A minibinder for a SIMPL domain-containing protein from Akanthomyces

The target is a SIMPL domain-containing protein from Akanthomyces, possibly one domain of a longer chain.

Target sequence: MAIKIIVSGNGEIKRRPELGIINLRVHASGRDQARVSSDVRETVKMVQDQLRPLATASNNHDSSTPAVKEWSSGLLSTYSYEEQADSNRHGDGAESARVRTHQATVDISATFADFTCLTDFSTAMSSVAHAEVQNVDWVLTPETKLRLNSEVIGLACSSAQAKANAYAAALGRTSITPVEIDEVNDSIDAFGGTPRFYAMEASGANADDRERLLCVPQDVSLSVTCKATFQIE

Starting binder, the first parent: SKRKPRLFFLVVDWALEFVRNGFGEGLSDEEAYDETVRLFREKSGELLDEDDLRFIEDMRDHLVDELRRQRRFRGV

In silico complex, binder last:
Amino acid sequence: MAIKIIVSGNGEIKRRPELGIINLRVHASGRDQARVSSDVRETVKMVQDQLRPLATASNNHDSSTPAVKEWSSGLLSTYSYEEQADSNRHGDGAESARVRTHQATVDISATFADFTCLTDFSTAMSSVAHAEVQNVDWVLTPETKLRLNSEVIGLACSSAQAKANAYAAALGRTSITPVEIDEVNDSIDAFGGTPRFYAMEASGANADDRERLLCVPQDVSLSVTCKATFQIE
Amino acid sequence: SKRKPRLFFLVVDWALEFVRNGFGEGLSDEEAYDETVRLFREKSGELLDEDDLRFIEDMRDHLVDELRRQRRFRGV
Repeated sequence: MAIKIIVSGNGEIKRRPELGIINLRVHASGRDQARVSSDVRETVKMVQDQLRPLATASNNHDSSTPAVKEWSSGLLSTYSYEEQADSNRHGDGAESARVRTHQATVDISATFADFTCLTDFSTAMSSVAHAEVQNVDWVLTPETKLRLNSEVIGLACSSAQAKANAYAAALGRTSITPVEIDEVNDSIDAFGGTPRFYAMEASGANADDRERLLCVPQDVSLSVTCKATFQIE
Repeated sequence: SKRKPRLFFLVVDWALEFVRNGFGEGLSDEEAYDETVRLFREKSGELLDEDDLRFIEDMRDHLVDELRRQRRFRGV
């Protein structure tokens, strides 16, 4: 009797992060576009001046590895919008009391190999006007990811094999042959929840608590799920 | 008030997350942005008041442009 066994195999590896990527936003708003742009440019220069020496190889130790592996700044982004200065006047788009608000933004990204330096930098940024740490991405190096990815795939396949062998044994069979392996991908149906900004505002959380939590290194989880088909011999 | 800038970047960051997860494959930046806003309204729309929704609508072109800028900067 020809029987196919279809099972899911799971592999998971957790590792301590090797790098922390700080994503920083420098932003200003106001009614004077020149002042808004100047504040952002001056702040960006201050941030860059702090990052530049951290990306230099020498730290006066036996190691020549810089605390900051790389960093970059984006282009200046500007926009403006009009808003009513007097809320007592409704629906009058031609109202001369409308005011224009200008916004300017630069994004900066920095990859830290030294997490003490990352925390010190993040703390320094909390006292810089117009600068805000958006998040920290805790990652592995590409080399480590490549090595571990092969390992986690092997774990997923071994998991599927073990399940298939158990089913075959329960049916009094001793041999199975792999037929098909399919990688399971994430579903869009899981996307979209309560935005973090509004959830934090509703809960009363403040920016200092959020920033402190962002600097705590998080383990990196690598996982693969496969769907494997075996044929009982 | 800092509500408008916070809302602006909330919407952009949410659209960026949508694209990073690969859901925007085959879509233009405008289409990916519109789909992101549609999903947000469907799942969490009552968190935005009438003034918030008007601001998002008025600033759509700027929000799409900012999504495009963020994608280029982050390589997504």

Every structure and every verdict on binding below comes from computation; nothing here was measured in the laboratory.

The first design makes one change, Q70N, in the binder's helix 3. Predicted binding is far weaker, so the parent stays. In the parent, Q70 hydrogen-bonds to the target's D107, an acidic residue on a strand. No reliable pose emerges for N70, so its new contacts cannot be read. Asparagine keeps the amide but is shorter, and may not reach D107 as glutamine does.

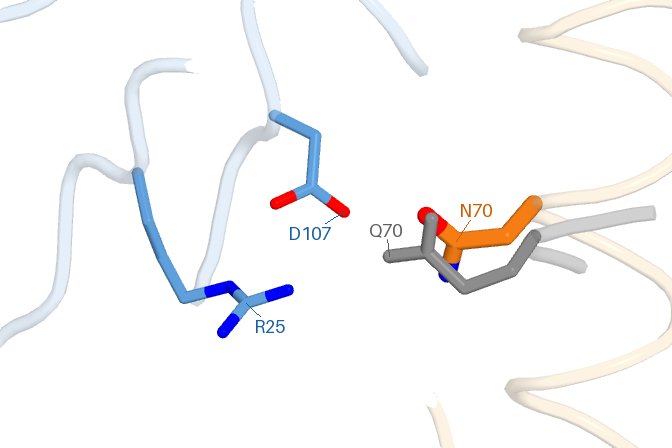
Close-up of Q70N, with the old side chain in gray, the new one in orange, and target residues R25 and D107 in blue. Here and below, any dashes link polar atoms that lie close in one sampled model; a bond that most other predictions lack is treated as absent in the text.

The next design carries E66S, also in helix 3. Predicted binding is again far weaker, and the parent is kept. E66 hydrogen-bonds to the target's S77 while sitting close to D107, a neighbor of like charge. Serine removes that repulsion, but it is also much shorter, so the link to S77 is probably lost. The variant's pose is too uncertain to confirm this.

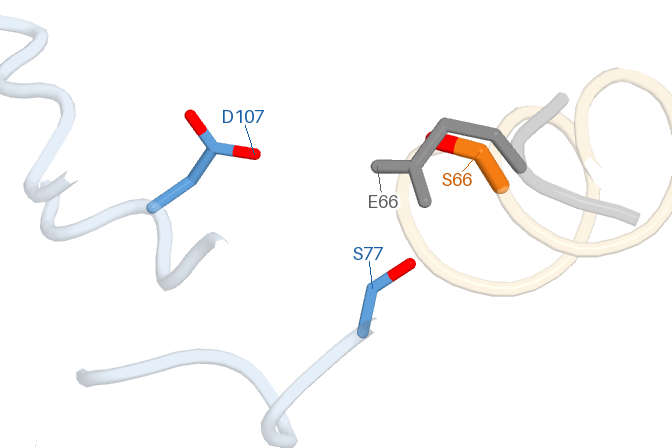
Close-up of E66S beside target residues S77 and D107.

M59F changes a third position in helix 3. Predicted binding is far weaker, and the change is dropped. M59 lies against two target tyrosines, Y79 and Y81, on a strand. Phenylalanine is also hydrophobic, so polarity is not the issue; its rigid ring may fit less well than methionine's flexible chain. With no dependable pose, that remains a guess.

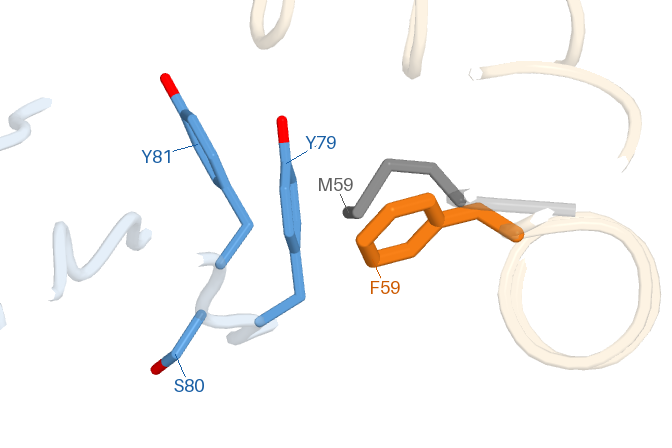
Close-up of M59F beside target residues Y79, S80 and Y81.

F40L/L48F/M59F spreads its changes over helix 2, a loop and helix 3. Predicted binding is far weaker, and the parent stands. F40 packs against the target's P195, L48 has no lasting contact, and M59 rests on Y79 and Y81. Since M59F alone has the same effect on this parent, it could account for the result; what F40L and L48F add cannot be separated. The pose is unreliable here too.

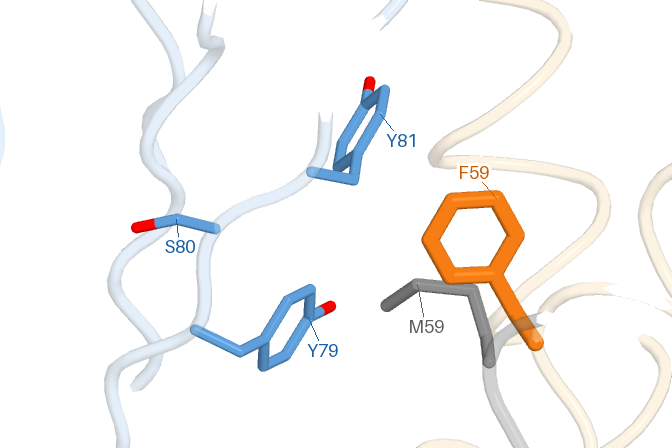
Close-up of M59F from the triple change, beside target residues Y79, S80 and Y81.

P5E/F9P/F23M alters two positions in helix 1 and one in a loop. Predicted binding is far weaker, and none of the three is kept. In the parent, P5 touches the target's H27 and Q103, F9 covers R25 and T105, and F23 packs on S187, I188 and F191. A proline at position 9 could disturb the helix as well as remove an aromatic ring, but the changes came together and the model offers no trustworthy pose, so the blame cannot be assigned.

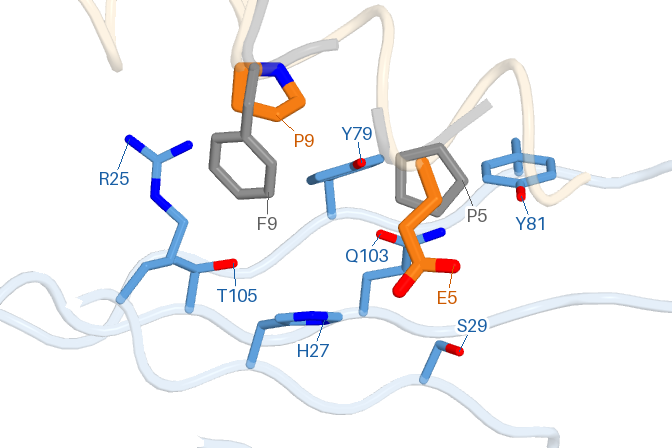
Close-up of P5E and F9P beside target residues R25, H27, S29, Y79, Y81, Q103 and T105.

P5R/F23E/R69N again touches helix 1, the loop and helix 3. Predicted binding is far weaker, and the parent remains. P5 and F23 have the contacts just described. R69 does more: it forms a salt bridge with D107 and hydrogen bonds with S77 and the backbone of L75. Asparagine has no charge to offer D107, and glutamate puts a charge where F23 had a hydrophobic ring. Either could hurt, but the design does not separate them, and its pose is not dependable.

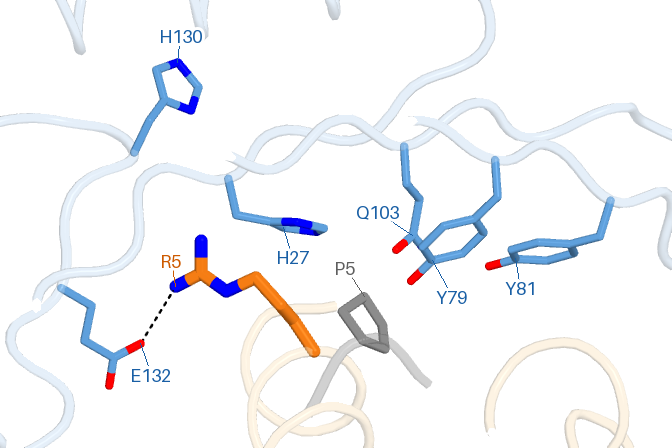
Close-up of P5R beside target residues H27, Y79, Y81, Q103, H130 and E132.

F40Y/D52E/F55Y makes three conservative changes, one in helix 2 and two in helix 3. Predicted binding is weaker, though not drastically, and the parent is kept. F40 packs on P195 and F55 on Y81, while D52 has no steady partner. Each new tyrosine brings a polar hydroxyl to a hydrophobic contact, which may carry a cost. Without a clear pose, the share of each change is unknown.

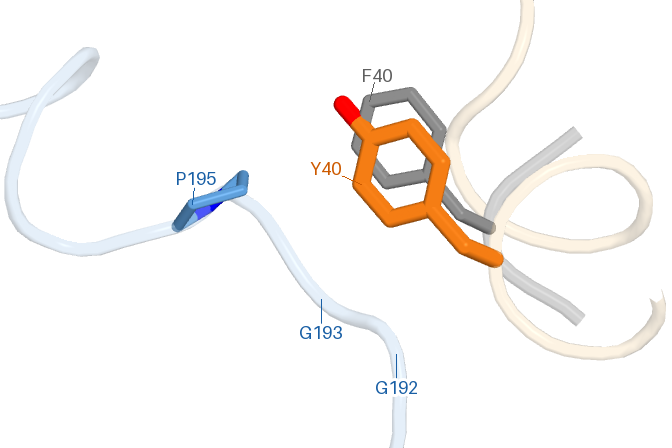
Close-up of F40Y beside target residues G192, G193 and P195.

F8Y adds a single hydroxyl in helix 1. Predicted binding is stronger, and this design becomes the parent. Y8 still packs on the target's Y79, as F8 did, so the aromatic contact survives. Elsewhere, the binder's L48 now packs on F197. The likely benefit is a ring of nearly the same shape that also tolerates polar surroundings, though the contacts do not prove it.

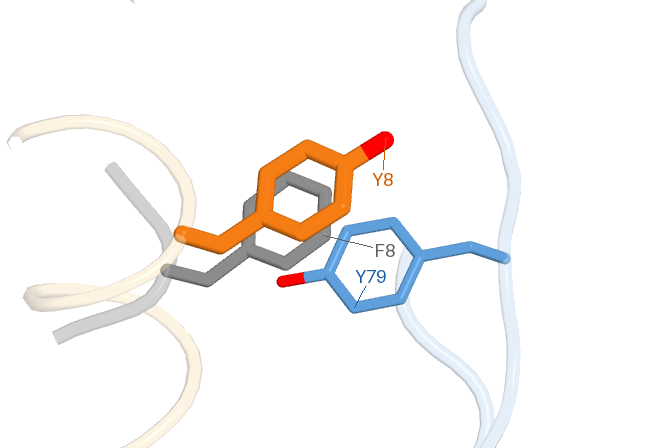
Close-up of F8Y beside target residue Y79.

L7A/K43D/D49F changes helix 1, helix 2 and a loop. Predicted binding is far weaker, and the F8Y design remains the parent. L7 packs on the target's F197, and K43 hydrogen-bonds to the backbone of D189 and F191; D49 has no steady contact. Alanine is smaller than leucine, and aspartate reverses lysine's charge close to the acidic D189. Both losses are plausible causes, but they are not tested apart, and the pose is unclear.

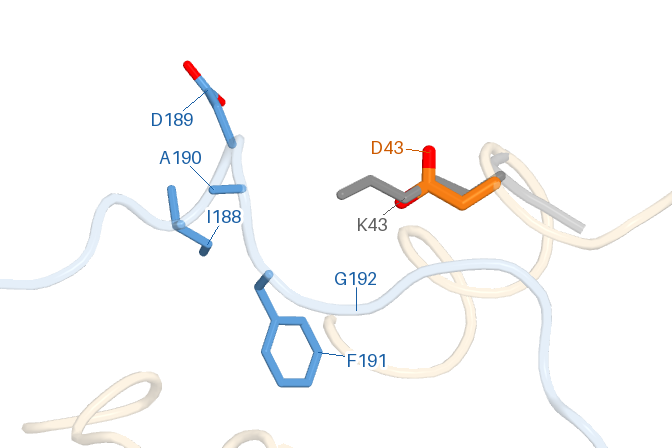
Close-up of K43D, with the variant laid onto the earlier design's pose, beside target residues I188, D189, A190, F191 and G192.

R74Y changes the end of helix 3. Predicted binding is far weaker, and the parent keeps R74. That arginine hydrogen-bonds to the target's N23 but lies near R25, which has the same charge. Y74 instead packs on S73 and hydrogen-bonds to the backbone of G74, within a different overall pose. The new local contacts look reasonable, so they do not explain the drop; the altered placement of the binder may.

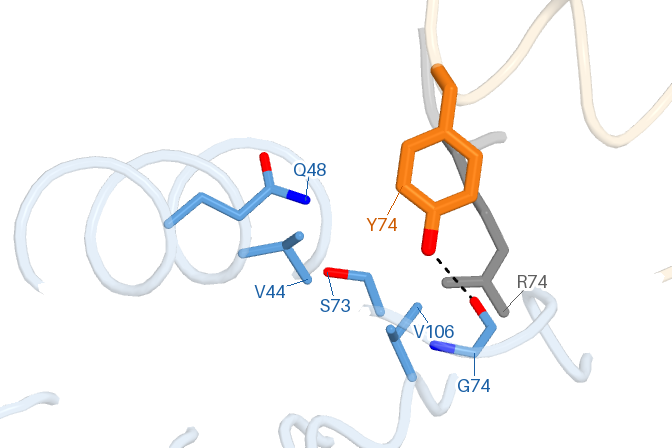
Close-up of R74Y, with the old binder laid onto the new pose, beside target residues V44, Q48, S73, G74 and V106.

F18Y/Q70N/R74Y combines one change in helix 1 with two in helix 3. Predicted binding is far weaker, and the parent is unchanged. Y18 keeps F18's packing on I188 and F191, but N70 and Y74 find no steady partners, so the links to D107 and N23 are gone. The pose shifts, and P5, F23 and L48 each lose a contact. R74Y alone does comparable harm to this parent, so the other two changes cannot be judged.

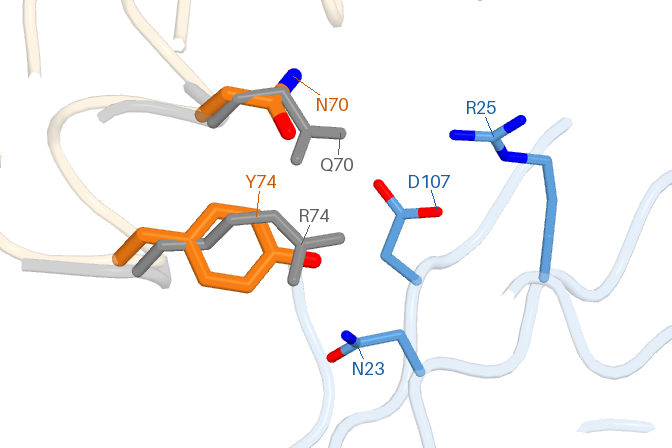
Close-up of R74Y and Q70N beside target residues N23, R25 and D107.

P5E now stands alone in helix 1. Predicted binding is weaker, and the parent keeps its proline. P5 packs on Q103; E5 instead packs on and hydrogen-bonds to H27, and the backbone of S1 gains hydrogen bonds to Y81 and E83. Yet W14 loses G192 and L39 loses I188. Lost hydrophobic packing may outweigh the polar gains, although the contacts do not settle it.

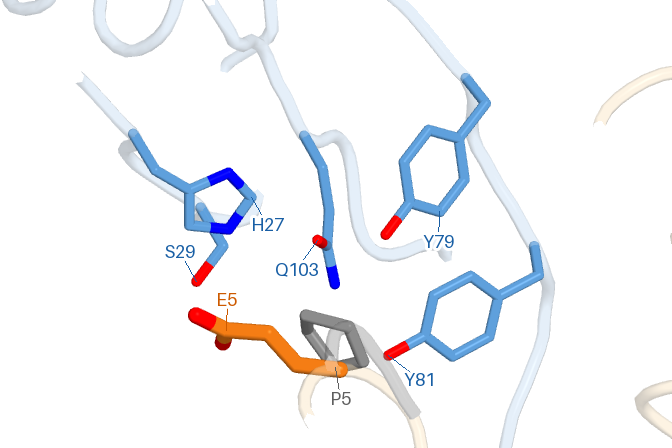
Close-up of P5E beside target residues H27, S29, Y79, Y81 and Q103.

V12R/N21R/R74Y places two arginines in helix 1 and a tyrosine in helix 3. Predicted binding is stronger, and all three changes enter the new parent. V12 had no steady contact, and N21 only grazed F191. R12 forms a salt bridge with D107, despite having R25 nearby, and R21 forms one with D186 while packing on F191. Y74 makes only slight contact with S72 and G74. Because R74Y alone is far weaker, the arginines, together or singly, probably supply the gain through opposite charges.

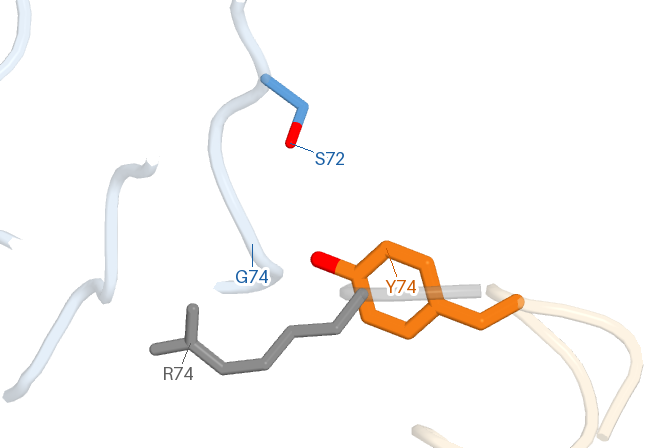
Close-up of R74Y, with the old binder laid onto the new pose, beside target residues S72 and G74.

D13W replaces an acid in helix 1 with a large aromatic. Predicted binding is weaker, and D13 stays in the parent. D13 forms a salt bridge with the target's R25, though it also sits near the like-charged D107. W13 has only a faint contact with R196. The loss of a negative charge facing R25 is the likeliest reason.

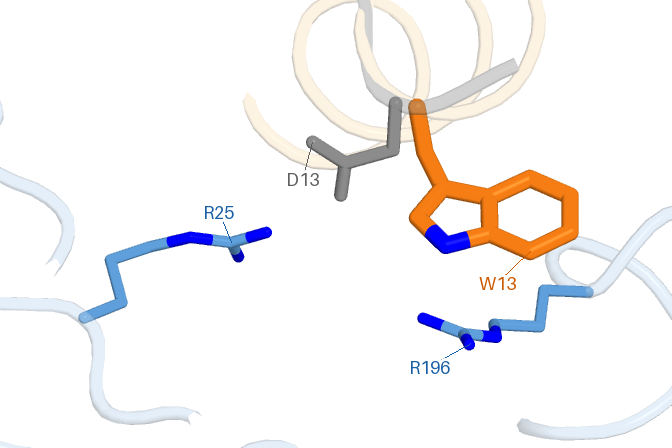
Close-up of D13W beside target residues R25 and R196.

F73M swaps an aromatic for a flexible chain near the end of helix 3. Predicted binding is essentially unchanged, and the parent is retained. F73 packs on L75, in a target loop; M73 has no steady contact, and R3 loses its packing on F197. The contacts would suggest a penalty, so they do not explain the even result.

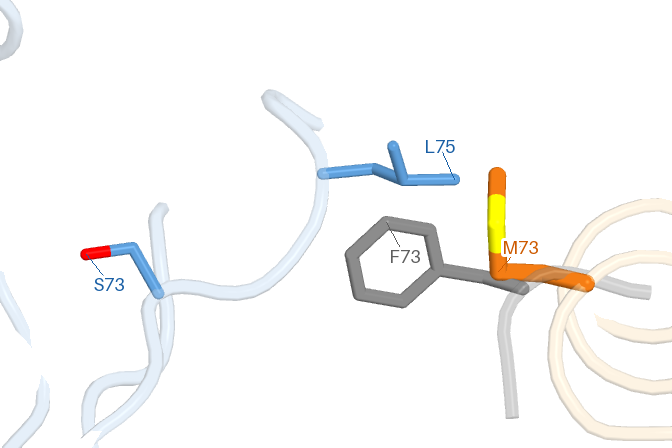
Close-up of F73M beside target residues S73 and L75.

Q70N returns, now in a parent that carries R12, R21 and Y74. Predicted binding is stronger, and the change is kept. Here Q70 has no steady contact to lose, while N70 packs on L75 and hydrogen-bonds to its backbone. F73 also gains packing on S72 and S73. The same substitution thus seems to depend on its surroundings: in the starting design it replaced a glutamine bonded to D107.

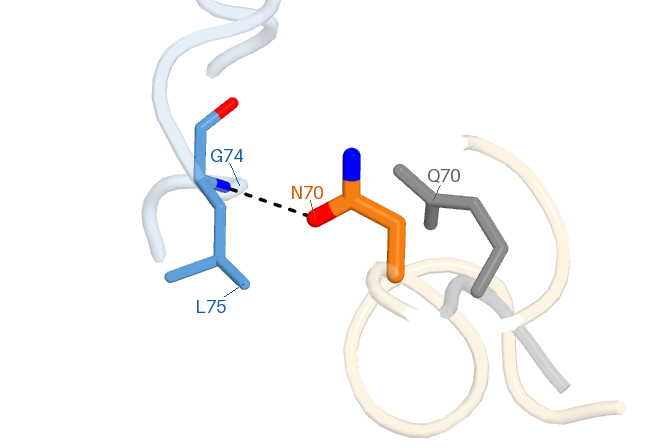
Close-up of Q70N beside target residues G74 and L75.

This last design is the best overall, with predicted binding far stronger than the start's. It carries F8Y, V12R, N21R, Q70N and R74Y.

Final binder: SKRKPRLYFLVRDWALEFVRRGFGEGLSDEEAYDETVRLFREKSGELLDEDDLRFIEDMRDHLVDELRRNRRFYGV

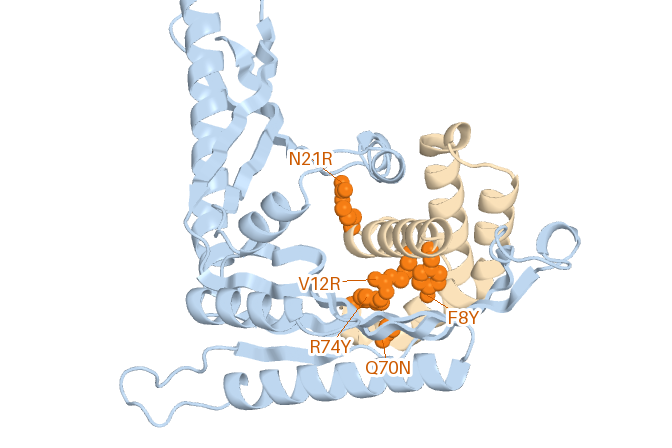
The whole final complex, with the target in pale blue, the binder in pale orange, and side chains that differ from the start shown as orange spheres.

The predictions favor a binder that pairs hydrophobic packing with well-placed charge. Around the target's I188, F191, P195 and F197, the final design relies on L7, L10, W14, F18, F23, F40 and L47, which call for hydrophobic, often aromatic, side chains. Against Y79, tyrosine is favored at position 8 and methionine at 59, where phenylalanine fared far worse both times it was tried.

Charge should oppose charge: D13 faces R25, R12 faces D107, and R21 faces D186, though the two arginines were tested only together and alongside Y74. E66 is worth keeping for S77 even with D107 nearby. Proline is favored over glutamate at position 5. Lysine at 43 and arginine at 69 look sensible to keep, but their replacements were tried only in combinations. Position 73 accepts phenylalanine or methionine about equally.

Asparagine at 70 and tyrosine at 74 are favored only in the right company, since each was far weaker when introduced alone in an earlier parent. What to avoid, then, is removing a charge that has an opposite partner, forcing a rigid ring into the site of M59, or assuming that a change which fails in one parent must fail in the next.